Editing a minibinder against an apple Copia-like protein

The target is a retrotransposon Copia-like N-terminal domain-containing protein from Malus, possibly one domain of it: MASSSSSAAPSVTNFLTIKLDRNNYPLWRAQFLPLLRSRNLLSYVTGETQCSSAFLLDDNGKFTDKVNPLNNEWIQTDQMILSWITSSLTPKVLATIVNKIDSASAWSSNLN

The starting binder has 67 residues: QRSVAEIIDSAIERAEDSDDESDREFERVLAIAIFFLARPRRGRGRRRRFRRLRRRIRRLFRRLFRR

Predicted structure:
């Protein structure tokens, strides 16, 4: 785990003291928005920052097999934000989600 | 037995069908959380379907933080 900034990311859990439940979404949102703004991440959430293509394009606009490094950075930021959301759930909500996932067969192996 | 993708699709539909705005917002967070916790290990063969579901999830995310 690399510390590429002067402040370590683990302190995010101190920001997420309000855990989401059915009755407190406005409070949860109120704590979460400043976190996104302080990390300059709001544009990623609102879609203002466009997701780069996963692979670089050639001169004809056709995808190559070369990975676009900007897309990788975008994906990492996106995954970090999503992990913050799941860390901000009550145990009851989290247990509900885990039970649904444990009952699933596979990601997309639907044979329909 | 349902796939994870079908579970996510159902969660998104529930988030769009609720009459109560606060229920819709909670269901949106739930769908996002299911997607994050259940996402498959990254593989070359699943990237296109994963991106489509991710796009739907990001739309819900934007609605949570409208303007």
């Amino acid at each position: 785990m690399a510390s590429s900034s002067s402040s370590a990311a683990p302190s995010v859990t101190n920001f997420l003291t309000i855990k989401l439940d059915r009755n407190n979404y406005p409070l949860w949102r109120a704590q979460f928005l400043p976190l996104l703004r302080s990390r300059n991440l709001l544009s990623y959430v609102t879609g203002e920052t466009q997701c780069s293509s996963a692979f670089l394009l050639d001169d004809n606009g056709k995808f190559t097999d070369k990975v676009n490094p900007l897309n990788n950075e975008w994906i990492q930021t996106d995954q970090m934000i999503l992990s913050w959301i799941t860390s901000s759930l009550t145990p009851k909500v989290l247990a509900t989600i885990v039970n649904k996932i444990d009952s699933a067969s596979a990601w997309s192996s639907n044979l329909n | 037995q349902r796939s994870v993708a079908e579970i996510i699709d159902s969660a998104i539909e529930r988030a769009e069908d609720s009459d109560d705005e606060s229920d819709r917002e909670f269901e949106r967070v739930l769908a996002i959380a299911i997607f994050f916790l259940a996402r498959p290990r990254r593989g070359r063969g699943r990237r296109r379907r994963f991106r489509r579901l991710r796009r739907r999830i990001r739309r819900l995310f934007r609605r949570l933080f409208r303007r």

The site is largely helical. Hydrophobic target residues such as W28, L82, I85, I97 and I101 lie among charged ones such as R22, R29 and D78, with W107 on a loop. All structures and binding changes here come from prediction, not experiment. Each round edits the binder's best version so far, the working design.

1. Problem: What does V4->E + F36->V do? V4 meets target W107 and hydrogen-bonds to the A106 backbone, while F36 rests on target L82. Solution: The predicted effect is neutral, and neither edit is kept. In a shifted pose, E4 has no stable partner but V36 reaches target V45, L82 and I85, so gains may offset losses.

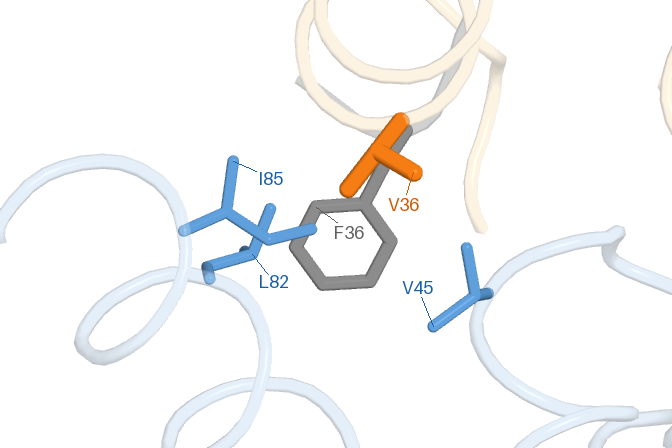
F36->V near target V45, L82 and I85, with the old side chain gray, the new one orange and target residues blue. Here and below, any dashes link polar atoms that lie close in one sampled model; some don't hold up in repeat predictions, and the text doesn't count them.

2. Problem: How does V4->F + R14->E + I34->Y fare? V4 touches target W107, R14 lies near the similarly charged target K100, and I34 contacts target I97. Solution: The variant underperforms in silico and is dropped. It cannot be placed reliably, so no contacts explain the result.

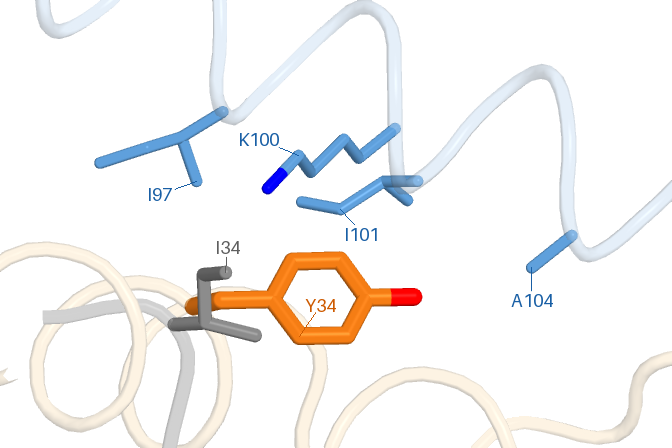
I34->Y with target I97, K100, I101 and A104.

3. Problem: What about Q1->G + L37->I + R39->L? Q1 engages target S103 and S105, L37 sits against target T86, I97 and I101, and R39 grazes target Q79 and W107. Solution: Predicted binding holds level, and the working design stays. Q1's hydrogen bond disappears, but I37 keeps leucine's partners, as suits a similar hydrophobic side chain.

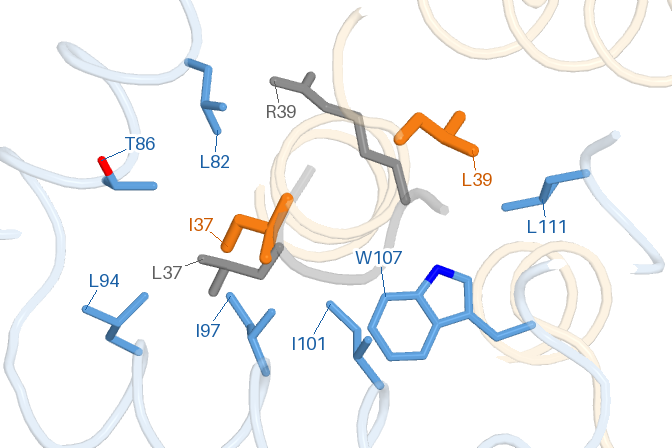
L37->I + R39->L amid target T86, I97, I101 and W107.

4. Problem: Does R2->F + I32->V + R46->Q matter? R2 forms a backbone hydrogen bond with target S105, I32 brushes target I85, and R46 has no regular partner. Solution: No affinity change is expected, and the edits are left behind. The pose moves and the S105 bond goes, suggesting that it is dispensable here.

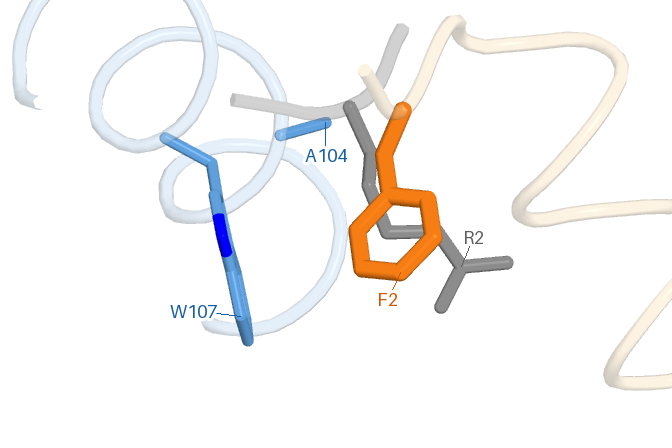
R2->F beside target A104 and W107.

5. Problem: What follows from I57->V, at a third-helix position without lasting target contact? Solution: The edit is predicted to be neutral and is not retained. The pose shifts, but V57 also stays clear of the target, which probably explains the tolerance.

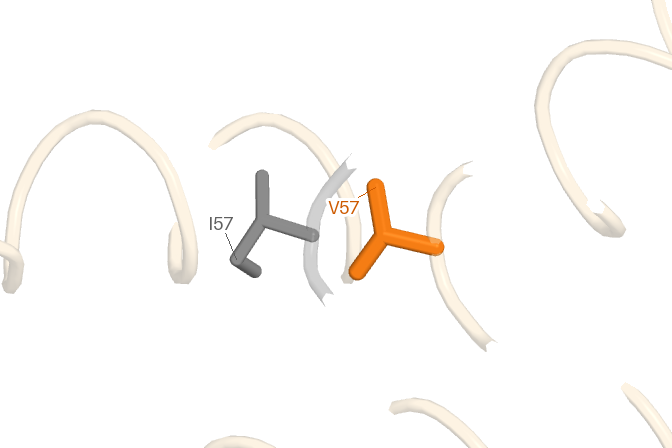
I57->V, with no target residue close enough to draw.

6. Problem: What happens with E6->D + F36->D + P40->Q? E6 has no consistent partner, F36 contacts target L82, and P40 contacts target W107. Solution: The set is predicted to impair binding severely and is discarded. No trustworthy pose emerges. Placing aspartate's charge against leucine is a plausible cost, though no edit is isolated.

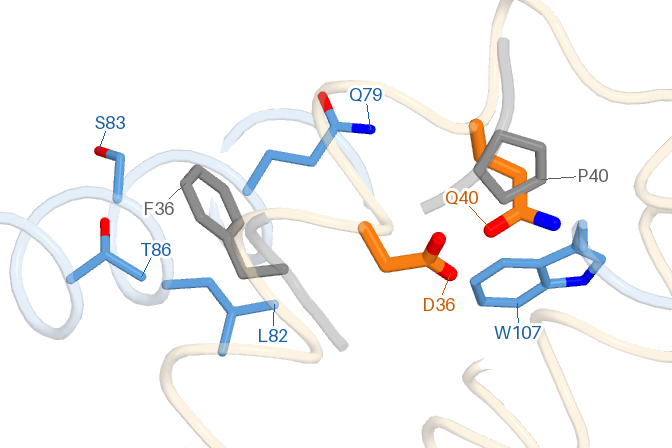
F36->D + P40->Q near target Q79, L82 and W107.

7. Problem: What does P40->N do? This second-helix proline leans on target W107. Solution: It outperforms by a wide margin in silico and becomes the working design. N40 contacts target L82, while binder R41 forms a salt bridge with target D102 and binder R42 hydrogen-bonds to the target I101 backbone. Removing proline may let the helix end settle and position these arginines. Glutamine also removed it in round 6, but the accompanying edits could have masked any benefit.

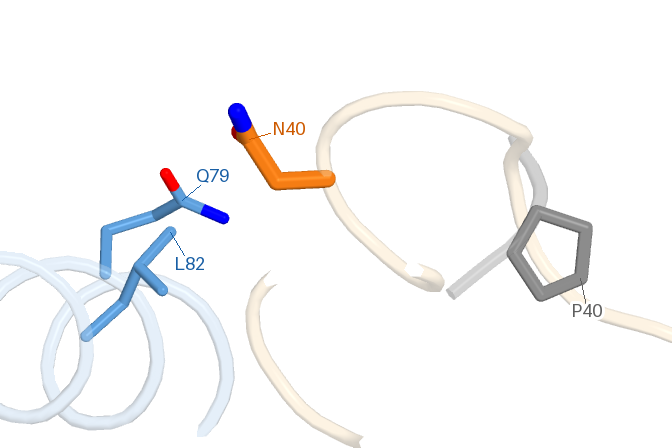
P40->N beside target Q79 and L82.

8. Problem: How does R2->M + I34->Y compare? R2 bonds to the target S105 backbone, and I34 touches target I97. Solution: The pair ranks about even in silico and is set aside. Y34 spreads across target I97, K100 and I101, but the binder's N-terminus loses several contacts, possibly cancelling a gain.

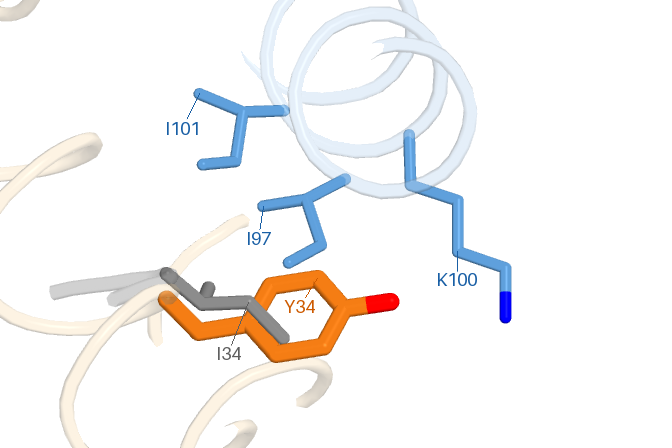
I34->Y against target I97, K100 and I101.

9. Problem: And F26->Y + I34->Y? F26 lies along target L20, D21 and R22, and I34 against target I97. Solution: These edits are expected to enhance affinity, and both carry forward. Y26 keeps its partners, Y34 adds target K100 and I101, and binder L37 gains target L94. Tyrosine's ring and hydroxyl plausibly suit these partly polar surfaces, although neither edit is tested alone.

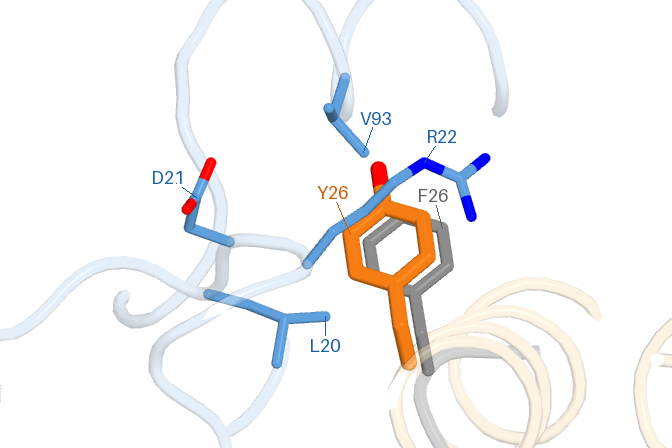
F26->Y with target L20, D21, R22 and V93.

10. Problem: What comes of R41->H + R44->A + L53->M? R41 touches target V98 and pairs with target D102, R44 skims target W107, and L53 rests on that tryptophan. Solution: The predicted effect is negative, so the edits go. H41 replaces the salt bridge with a hydrogen bond, while A44 and M53 lose touch with W107. Either loss could contribute.

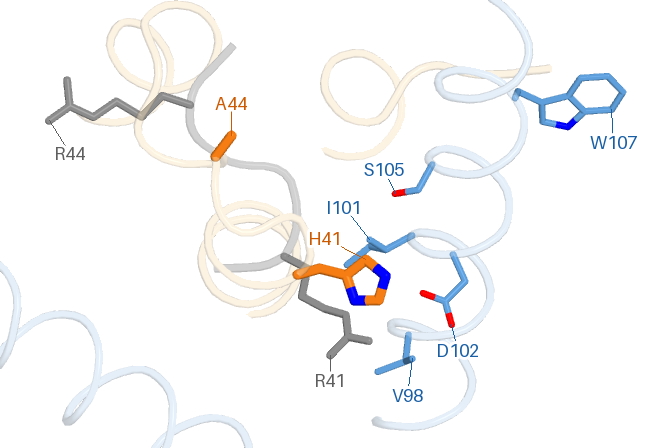
R41->H + R44->A around target V98, I101, D102 and W107.

11. Problem: What does S22->E + R66->A change? Binder S22 just reaches target R22, and R66 has no steady partner. Solution: Predicted affinity is essentially unchanged, and neither edit stays. E22 only grazes target R22 and N23, and A66 makes no stable contact, so both seem peripheral.

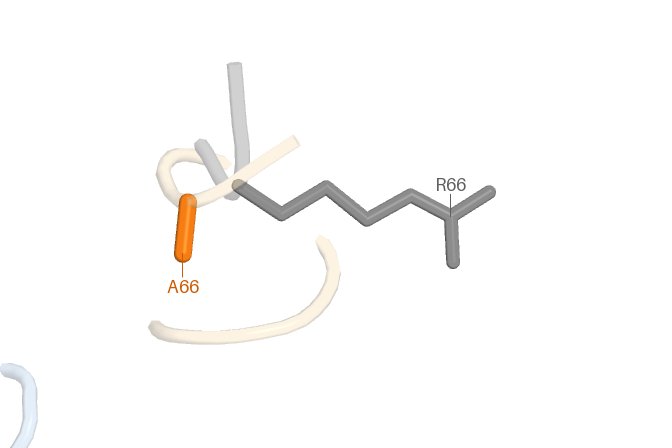
R66->A, with no target residue in drawing range.

12. Problem: Where does E25->D + F36->Y + R58->Q lead? Binder E25 contacts target Y25, F36 now covers target D78, I81, L82 and I85, and R58 meets target G47. Solution: The trio is predicted to improve binding and joins the working design. D25 and Y36 keep their partners, Q58 adds target T46, and binder R54 pairs with target D78, though two backbone bonds to target W107 vanish. Tyrosine may fit a hydrophobic patch with an acidic edge, but the credit cannot be divided.

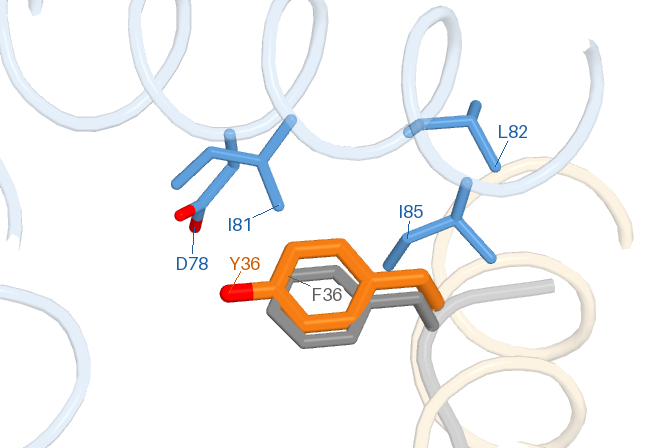
F36->Y against target D78, I81, L82 and I85.

13. Problem: What is the effect of Q1->M? Q1 hydrogen-bonds to the target S103 backbone and touches target S105. Solution: The edit is expected to reduce affinity and is rejected. M1 moves to target W107, and binder R2 loses its bond to target S105. Glycine also gave up the S103 bond without a net penalty in round 3, so methionine's repositioning of the terminus may matter more.

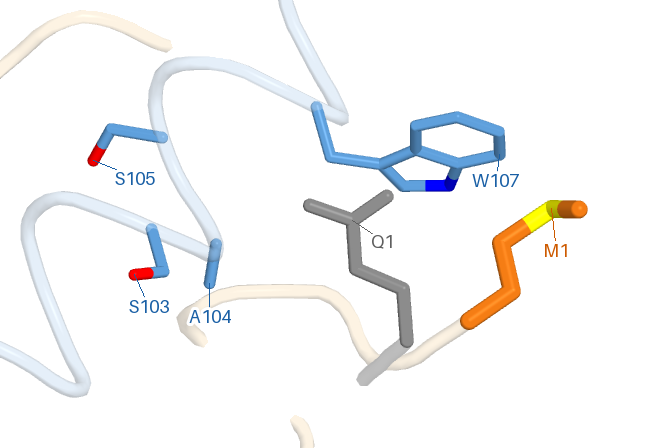
Q1->M near target S103, A104, S105 and W107.

14. Problem: How does E27->D + R49->Q + L64->F turn out? E27 forms a salt bridge with target R22, R49 contacts target W107 and L111, and L64 touches target Y25 and bonds through backbone to target Y25 and R29. Solution: The combination is predicted to be deleterious and is dropped. The shorter D27 loses the bridge, and Q49 loses both partners. F64 reaches target W28 and L33, while binder F65 loses target W28 and R29, perhaps crowded out. Any of these could be responsible.

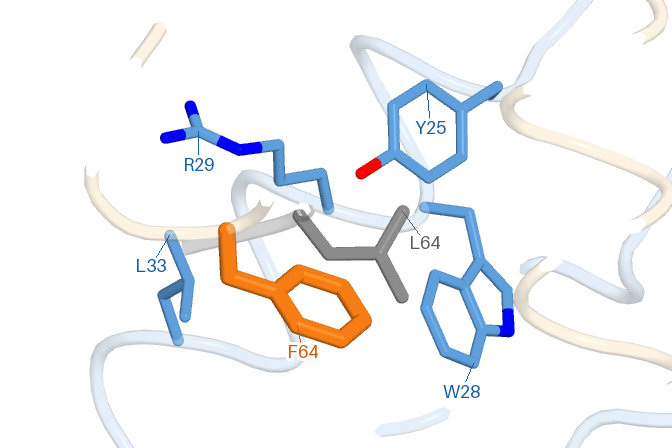
L64->F among target Y25, W28, R29 and L33.

15. Problem: What does R66->E do, with R66 now paired with target E48? Solution: The predicted effect is neutral, and arginine stays. E66 touches target T46 and sits near the likewise negative E48. The flexible tail presumably accommodates either charge.

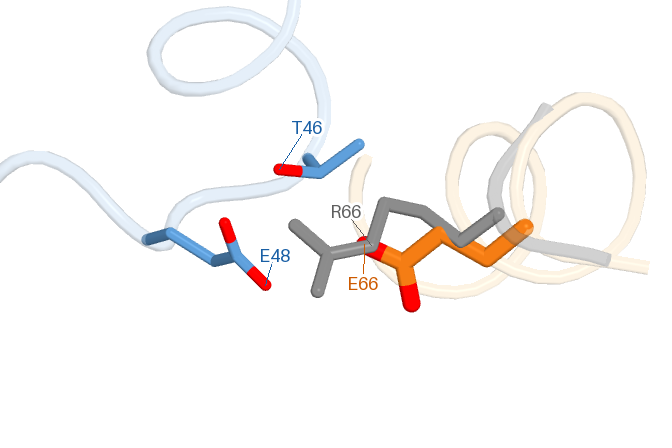
R66->E beside target T46 and E48.

16. Problem: What about L64->Y? L64 rests on target Y25, with backbone hydrogen bonds to target Y25 and R29. Solution: The variant underperforms sharply in silico and is abandoned. Y64 still touches Y25 but loses the bond to it, and binder F65 and R67 lose their bonds to target R29. Together with round 14, this suggests that a ring here disturbs the C-terminal fit.

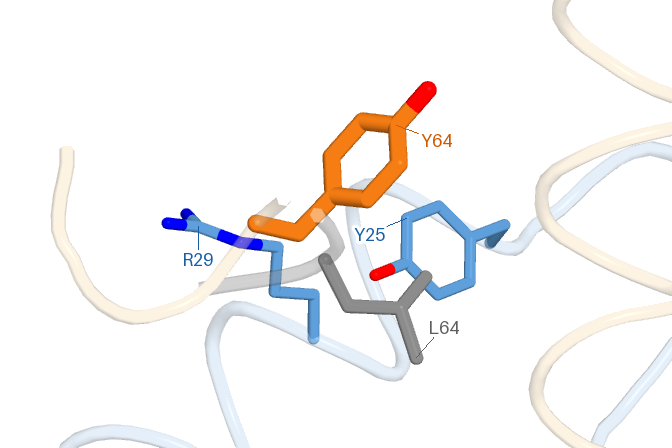
L64->Y with target Y25 and R29.

17. Problem: Does S22->Y make a difference? The binder's serine only brushes target R22. Solution: The edit is predicted to be neutral and is not adopted. Y22 reaches target P26, a contact probably too peripheral to matter.

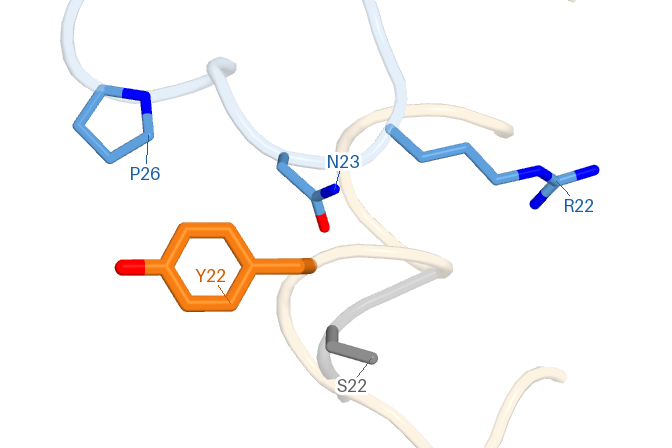
S22->Y near target R22, N23 and P26.

The best design comes from round 12 and carries E25->D + F26->Y + I34->Y + F36->Y + P40->N + R58->Q. It far outperforms the start in silico, with a confidently modelled interface: QRSVAEIIDSAIERAEDSDDESDRDYERVLAIAYFYLARNRRGRGRRRRFRRLRRRIQRLFRRLFRR

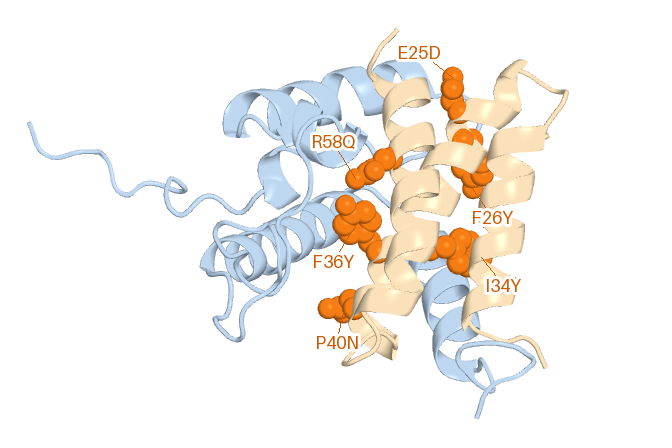
The final complex, with the target pale blue, the binder pale orange and changed side chains as orange spheres.

What does this target want? The predictions favor a hydrophobic core, with binder L37 against target L82, L94 and I97, and binder F65 against target W28, F32, L33 and L36. Around it they favor tyrosines at binder positions 26, 34 and 36, although these only arrived in combinations. The clearest predicted gain is asparagine replacing proline at binder position 40, which ends up hydrogen-bonded to target Q79.

The models also support keeping binder E27 opposite target R22, binder R41 opposite target D102, and binder R49 on target W107. Binder positions 22, 57 and 66 appear tolerant. The predictions argue against aromatic rings in place of binder L64, methionine at position 1 and, less certainly, aspartate at position 36.